Fitting an antibody to archaeal ribosomal protein eL14

A binder must repay the cost of stripping water from every polar group it covers. That is a demanding task on the archaeal large ribosomal subunit protein eL14, where the site mixes strands with loops, and greasy side chains with charges of both signs.

Target sequence: MVMEVGRVCIKIAGHEAGRRCVIVEQLDNNFVVVSGVGVKRRRCNIAHLEPTDKKIDIQRGASDEEVRRALEAAGLS

Starting antibody Fv: VH: EVQLVQSGAEVKKPGASVKVSCEASGYTDTLYFMNWVRQATGQGPEWMGWMFLKRGVTGYAQKFQGRVTLTGDTSISTAYMELSSLRSEDTAVYYCARQTDDESLLGSPPFALWGRGTLVTVSS VL: DIVMTQSPSILSASVGDRVTITCRASQTIDDWLAWYQQKPAEAPKLLIYKASNLHSGVPSRFSGSGSGTEFTLTISSLQPDDFGIYYCQQDYSSRFNFGQGTKVEIK

Predicted complex (target, then binder):
């Protein structure tokens, strides 16, 4: 699975472990920015993410509201 | 349809270890967290830890850190909970429980699917 | 850890009564709260998730409300099948703390 903008991932570390989020920005080979329902927008090491086969249609840097709406529209929130 | 099938009841002496198994019957996906929860008679459930099956990553409740080890074998869809240095206070029913329905991202139900429990009795 | 405190500890009621159980969290958990029912010798059964969402197959007489630190589970018309112990649980963090339970007895 490609760690790209719109990729739906599962957090597997920290107190938010188990929650799904989406990549909203690629920063470098090791870090992305994620956001999701119950997942605060922040920089995240890709080693703490498990990518799913699902991708939502958003632009790079999409707002938390845009992410929430896209997840709801896809039945993923 | 998925069922969580746990190993049978155990009787142990103080100081021993116990290893409880939980097989995810009818399931081939490893993209889930297996949780372990125990419950002593007359008390509320007490969360012990989780393991993400695919990568074997674990998180433990502070109370059990150092005594509990969660492992798994994805080839047989089975998770294990091992509790060491047993004492009489560890007498309880031990449950495995699966977080979340794959189809929901709304912070999905924490424990929608439970095993039937494994009674572990610690007595001298 | 987030301490989850339920009240009352024991509730006796008649069939047909409206029953309310409360759960308080020691810090805000937004709406990340679940309710479970447990009958003797059984595993807990999920009733409500995210404070107010009814889990599939749960009768509509069950409802949940609240946010922040205070939550309620309501049974609009108590049935004989509803006796047992009810637990709240926070899932705001991956520590999944449970309340100590509320036993519902039917007279």
């Amino acid at each position: 699975m490609v760690m790209e903008v719109g990729r739906v991932c599962i957090k597997i570390a920290g107190h938010e472990a188990g929650r799904r989020c989406v990549i909203v920005e690629q920063l470098d080979n090791n870090f992305v920015v994620v956001s999701g329902v119950g997942v605060k927008r922040r920089r995240c090491n890709i080693a703490h993410l498990e990518p799913t086969d699902k991708k939502i249609d958003i632009q790079r840097g999409a707002s938390d509201e845009e992410v929430r709406r896209a997840l709801e529209a896809a039945g993923l929130s | 349809e998925v069922q969580l099938v746990q190993s049978g009841a155990e009787v142990k002496k103080p100081g021993a270890s116990v290893k409880v198994s939980c097989e995810a019957s009818g399931y081939t996906d490893t993209l889930y967290f297996m949780n372990w929860v125990r419950q002593a008679t007359g008390q509320g459930p007490e969360w012990m830890g989780w393991m993400f099956l695919k990568r074997g990553v674990t998180g433990y409740a502070q109370k059990f850190q150092g005594r509990v080890t969660l492992t798994g074998d994805t080839s047989i869809s089975t998770a294990y909970m091992e509790l060491s240095s047993l004492r009489s206070e560890d007498t309880a029913v031990y449950y495995c429980a699966r977080q979340t329905d794959d189809e929901s991202l709304l912070g999905s139900p924490p424990f929608a699917l439970w095993g039937r429990g494994t009674l572990v009795t610690v007595s001298s | 850890d987030i301490v989850m405190t339920q009240s009352p500890s024991i509730l006796s009621a008649s069939v047909g009564d409206r029953v309310t159980i409360t759960c308080r969290a020691s810090q805000t958990i937004d709406d990340w709260l679940a309710w479970y029912q447990q009958k003797p010798a059984e595993a807990p059964k999920l009733l409500i998730y995210k404070a107010s969402n009814l889990h599939s197959g749960v009768p509509s007489r069950f409802s949940g409300s609240g946010s922040g630190t205070e939550f309620t589970l309501t049974i609009s018309s108590l049935q004989p099948d509803d006796f047992g112990i009810y637990y709240c649980q926070q899932d705001y963090s991956s520590r999944f703390n449970f309340g100590q339970g509320t036993k519902v007895e039917i007279k």

H: marks the binder's heavy chain and L: its light chain, while residues without a prefix belong to the target. Numbering runs sequentially along each chain. All structures and outcomes here are computed, and none has been tested in the lab. Each mutant is built on the running best and compared with it.

Problem: In the heavy chain's third binding loop, CDR-H3, H:Leu105 rests against Arg20, Leu76 and Ser77, and H:Leu106 against Ser77. After H:L105V and H:L106D, does the antibody bind more or less avidly?

Solution: Far less avidly, the prediction says. No reliable complex emerges. Placing a charged aspartate against the target may be costly, but the two substitutions cannot be judged separately.

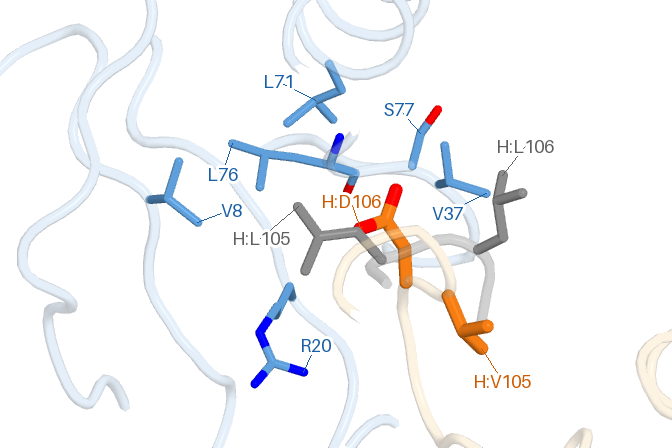
H:L105V and H:L106D laid onto the earlier pose near Arg20, Leu76 and Ser77, with old side chains gray, new ones orange and target residues blue. Here and below, any dashes link polar atoms that lie close in one sampled model; the description keeps to bonds found in a majority of the models.

Problem: H:Pro109 has no steady contact, while L:Tyr92 in CDR-L3 hydrogen-bonds to Arg19 through its backbone. Would H:P109Q with L:Y92K help or hurt?

Solution: Help, as modelled, and this becomes the running best. H:Gln109 hydrogen-bonds to the Ala17 backbone and lies against Gly18 and Arg19. L:Lys92 keeps the backbone bond, although H:Phe33 loses Ile10 and H:Leu106 eases off Ser77. The glutamine amide, which offers hydrogen bonds that proline cannot, is a plausible contributor.

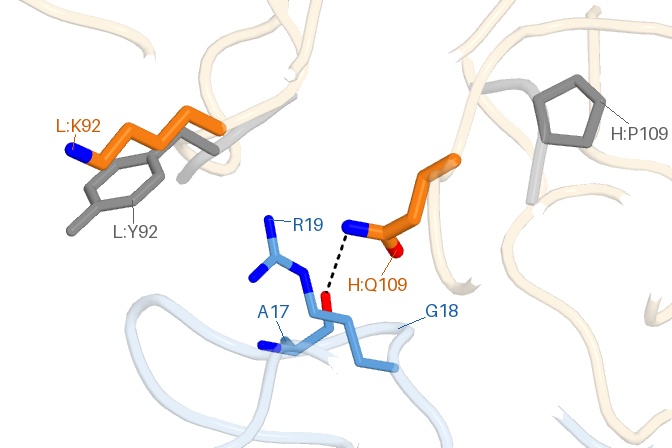
H:P109Q and L:Y92K beside Ala17, Gly18 and Arg19.

Problem: L:Trp32 in CDR-L1 covers Arg19 and Gly38, the L:Asp91 backbone bonds to Arg19, and L:Ser94 bonds to the His15 backbone. Would L:W32K, L:D91T and L:S94L together be a step backward?

Solution: Yes, predicted binding worsens sharply, and the antibody's placement becomes uncertain. Leucine lacks serine's hydroxyl, and lysine puts a positive charge where a flat ring lay on an arginine. Any of the substitutions could be responsible.

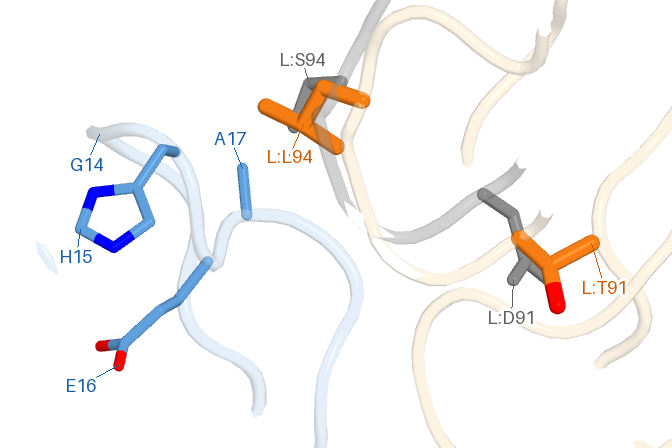
L:S94L and L:D91T, with the target loop from Gly14 to Ala17.

Problem: H:Phe33 in CDR-H1 sits on Ile12 and Gly18, and L:Ser94 bonds to the His15 backbone. Determine whether H:F33R with L:S94L retains, exceeds or falls short of the running best's binding.

Solution: It is predicted to fall far short, with no trustworthy binding mode. Arginine probably suits this nonpolar patch poorly, but the serine hydroxyl is gone again too, so the blame is unresolved.

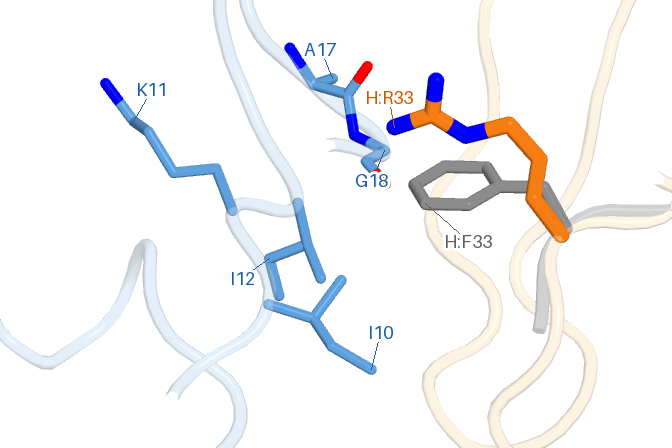
H:F33R laid onto the earlier pose near Ile10, Ile12, Ala17 and Gly18.

Problem: H:Arg55 in CDR-H2 leans on Ile12, hydrogen-bonds to the Ala47 and Leu49 backbones, and forms a salt bridge with Glu50. H:Glu103 has no steady partner, and H:Leu106 grazes Val37 and Ser77. After H:R55D, H:E103S and H:L106Q, is binding more or less avid?

Solution: Much less avid, it seems, as the model finds no convincing fit. The charge reversal is the natural suspect, since aspartate would repel Glu50 and cannot donate hydrogen bonds to backbone carbonyls.

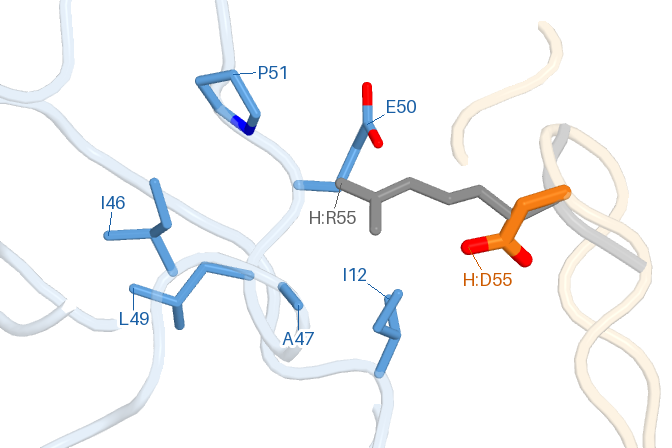
H:R55D laid onto the earlier pose near Ile12, Ala47, Leu49 and Glu50.

Problem: H:Arg55 and H:Leu106 have those same contacts, and the L:Lys92 backbone bonds to Arg19. Would H:R55K, H:L106Y and L:K92R help or hurt?

Solution: Hurt badly, by prediction, again leaving no dependable complex. Lysine keeps the charge but lacks arginine's broad fan of hydrogen-bond donors. Tyrosine's bulk could equally be the trouble.

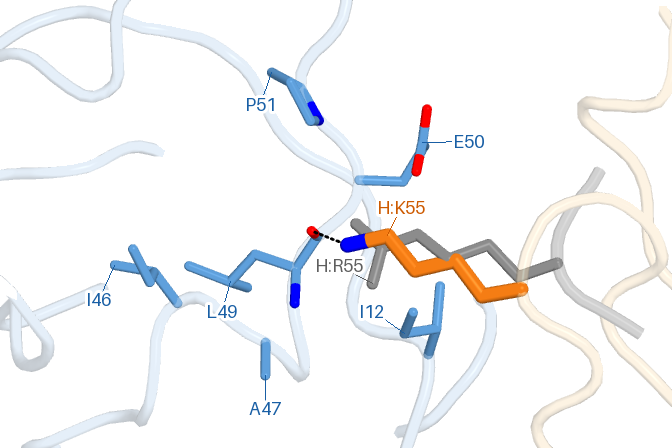
H:R55K near Ile12, Ala47, Leu49 and Glu50.

Problem: H:Leu106 only brushes Val37 and Ser77. Would H:L106G alone be a step backward?

Solution: No, it is a predicted step forward and the new running best. Glycine also makes only glancing contact, but elsewhere H:Phe33 regains Ile10, H:Val57 reaches Ile12 and H:Glu103 settles on Arg20. Removing the side chain probably lets the loop bend or seat more comfortably.

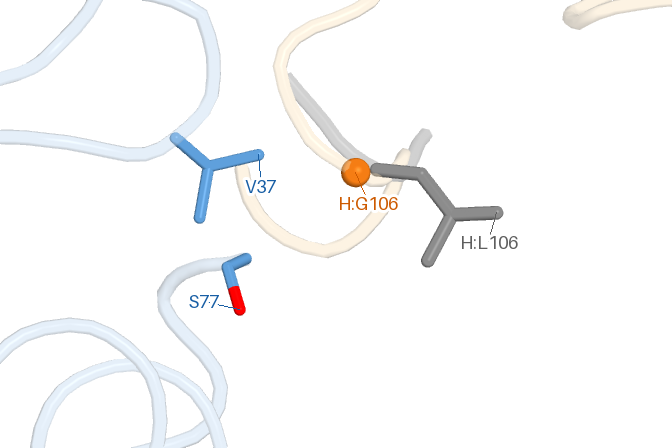
H:L106G beside Val37 and Ser77.

Problem: L:Ser93 skims His15 and Arg19. L:Ser94 touches His15, pairs with it backbone to backbone, and uses its hydroxyl to bond to the His15 and Ala17 backbones. Determine whether L:S93G with L:S94N retains, exceeds or falls short of the running best.

Solution: Its computed binding falls short. L:Gly93 remains marginal. L:Asn94 keeps the contact and backbone pairing with His15, but its side chain bonds to the Gly14 backbone instead, and H:Glu103 loses a backbone bond with Ser77. Serine's short reach may fit this loop better, though glycine's added flexibility could also matter.

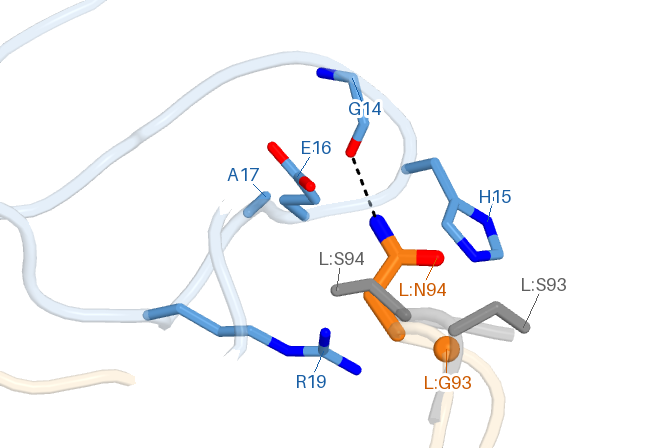
L:S94N and L:S93G near Gly14, His15, Ala17 and Arg19.

Problem: H:Glu103 now lies against Arg20 and Leu76, forms salt bridges with Arg20 and Lys54, and pairs backbones with Ser77. After H:E103I, is binding more or less avid?

Solution: Apparently neither; predicted binding is about the same, and the running best stays. H:Ile103 has no steady contact and H:Val57 leaves Ile12, but H:Asp101 takes up a salt bridge with Arg20 and the H:Gly107 backbone bonds to Arg19. The loop seems able to compensate, so an impressive set of contacts need not be essential.

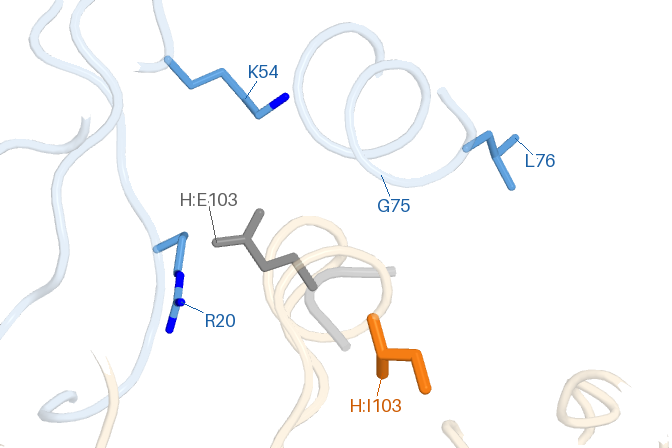
H:E103I near Arg20, Lys54 and Leu76.

Problem: H:Gly106 grazes Val37 and Ser77, and H:Gly107 grazes Arg19 and Val37. Would H:G106Y with H:G107E help or hurt?

Solution: Hurt greatly, the modelling suggests, with no well-defined complex. Replacing both glycines adds bulk and restricts the backbone, which may stop the loop from fitting.

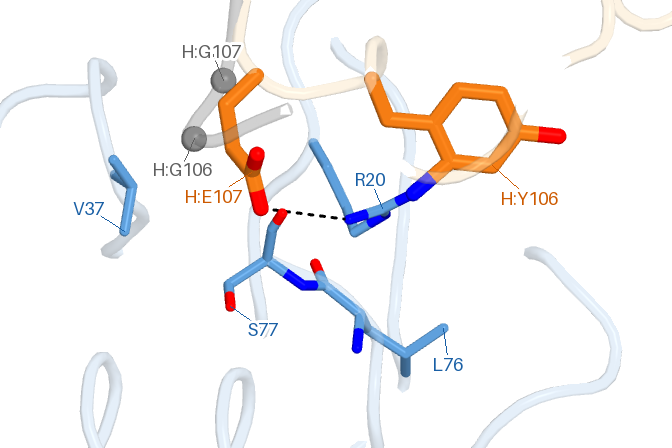
H:G106Y and H:G107E near Arg20, Val37, Leu76 and Ser77.

Problem: Those glycines make the same light contacts, and H:Gln109 now touches Gly18 and bonds to its backbone. Would H:G106F, H:G107E and H:Q109L be a step backward?

Solution: Yes, a large one in the prediction. H:Phe106 does meet Leu76 and Ser77, and H:Glu107 meets Val37. However, H:Leu109 has no steady partner, H:Glu103 loses its contact and salt bridge with Arg20, and H:Val57 loses Ile12. The added packing apparently cannot repay a disturbed fit and a lost amide.

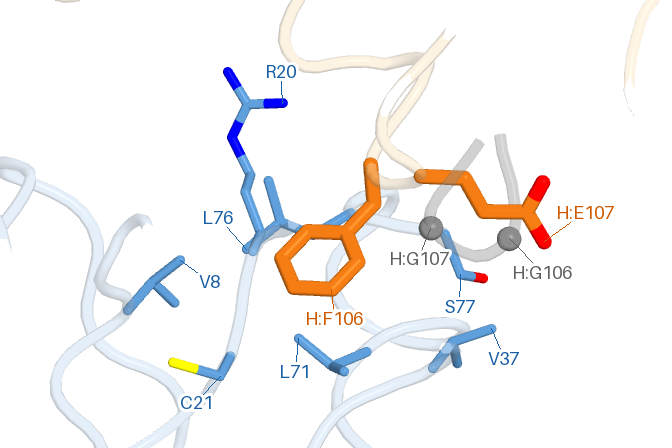
H:G106F and H:G107E near Val37, Leu76 and Ser77, with the old binder laid onto the new pose.

Problem: H:Val57 touches Ile12, H:Asp101 has no steady contact, and H:Gly107 skims Arg19 and Val37. Determine whether H:V57K, H:D101Y and H:G107N together retain, exceed or fall short of the running best.

Solution: The mutant is predicted to exceed it and takes its place. H:Lys57 still touches Ile12. H:Tyr101 lies on Gly18 and bonds to its backbone, while its own backbone and that of H:Gly106 bond to Arg20. H:Asn107 nestles against Arg19 and Arg20 and bonds to the Arg20 and Val37 backbones. H:Glu103 gives up its hold on Arg20 and Ser77. Asparagine's compact, neutral amide may suit this exposed backbone, though no substitution is isolated.

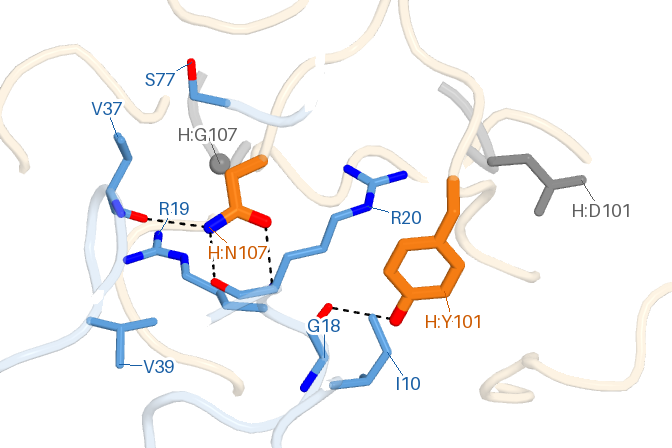
H:G107N and H:D101Y near Gly18, Arg19, Arg20 and Val37.

Problem: H:Phe33 spans Ile10, Ile12, Ala17 and Gly18. After H:F33I, is binding more or less avid?

Solution: Far less avid, as computed, with no credible docked arrangement. This lone substitution suggests that being greasy is not enough. A broad, flat ring can probably cover the alanine and glycine in a way that branched isoleucine cannot.

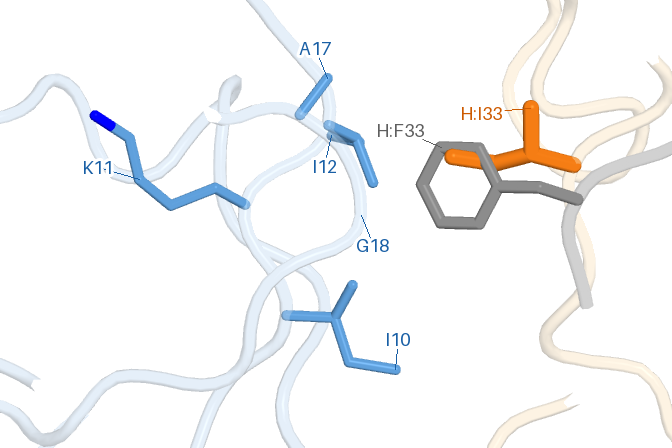
H:F33I beside Ile10, Ile12, Ala17 and Gly18.

Problem: H:Tyr101 engages Gly18 and Arg20, while H:Leu105 no longer has a steady contact. Would H:Y101G with H:L105V help or hurt?

Solution: Help, according to the prediction, making this the running best. Neither new residue holds a steady contact, so the contacts do not explain the gain. It does show that the tyrosine is dispensable and that valine, also present in the first mutant, is tolerated in this setting.

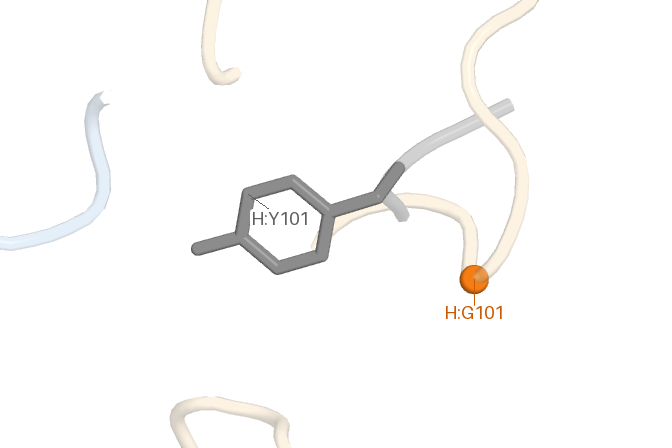
H:Y101G with the old binder laid onto the new pose, with no target residue close enough to draw.

Problem: H:Asp29 has no steady contact, H:Glu103 rests on Arg20 and Leu76, and L:Trp32 covers Arg19, Val37 and Gly38. Would H:D29F, H:E103I and L:W32F be a step backward?

Solution: Yes, modelled binding worsens. H:Phe29 finds no steady partner and H:Ile103 keeps both contacts, but L:Phe32 misses Val37 and H:Leu31 loses Glu50. Since H:E103I was about neutral earlier, the smaller ring or a disturbed CDR-H1 seems the likelier cause.

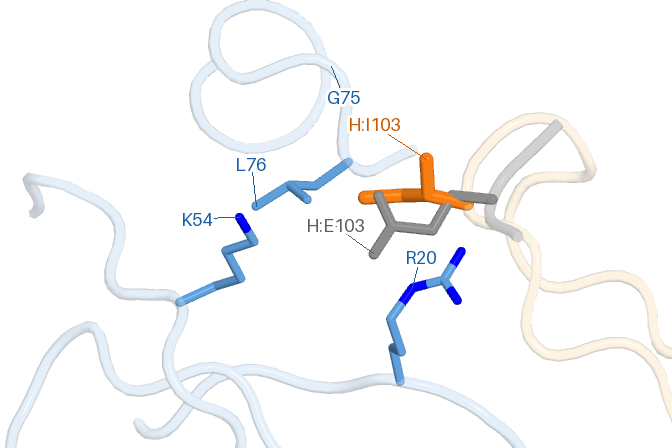
H:E103I near Arg20, Lys54 and Leu76.

The best design overall carries H:V57K, H:D101G, H:L105V, H:L106G, H:G107N, H:P109Q and L:Y92K. It is predicted to bind far better than the start, with a confidently modelled interface.

Final sequence: VH: EVQLVQSGAEVKKPGASVKVSCEASGYTDTLYFMNWVRQATGQGPEWMGWMFLKRGKTGYAQKFQGRVTLTGDTSISTAYMELSSLRSEDTAVYYCARQTGDESVGNSQPFALWGRGTLVTVSS VL: DIVMTQSPSILSASVGDRVTITCRASQTIDDWLAWYQQKPAEAPKLLIYKASNLHSGVPSRFSGSGSGTEFTLTISSLQPDDFGIYYCQQDKSSRFNFGQGTKVEIK

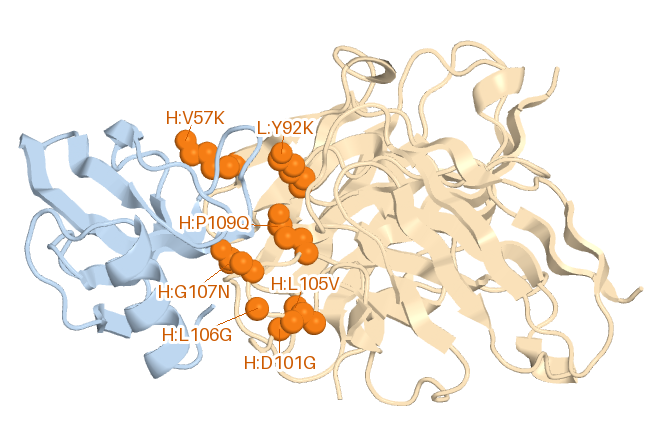
The whole final complex, with the target pale blue, the binder pale orange and side chains that differ from the start as orange spheres.

The predictions favor aromatic cover for the target's nonpolar surface, most clearly H:Phe33 over Ile10, Ile12, Ala17 and Gly18. The best design also keeps H:Trp50 and H:Phe52 around that patch, though neither was varied, and L:Trp32 over Arg19, Val37 and Gly38. Glu50 is met by the positive charges of H:Lys54 and H:Arg55, with the arginine also bonding to the Ala47 and Leu49 backbones.

For exposed target backbone, the predictions favor neutral hydrogen bonders: L:Ser94 at His15 and Ala17, H:Gln109 at Ala17, and H:Asn107 at Arg20 and Val37. The binder's own backbone supplies partners for the Arg19 and Arg20 side chains. Glycine is favored at H:106, while H:103 is more forgiving.

The clearest thing to avoid is losing the ring at H:33. On weaker evidence from combined substitutions, the predictions also discourage bulk at H:106, glutamate at H:107, and replacing H:Arg55, L:Trp32 or L:Ser94.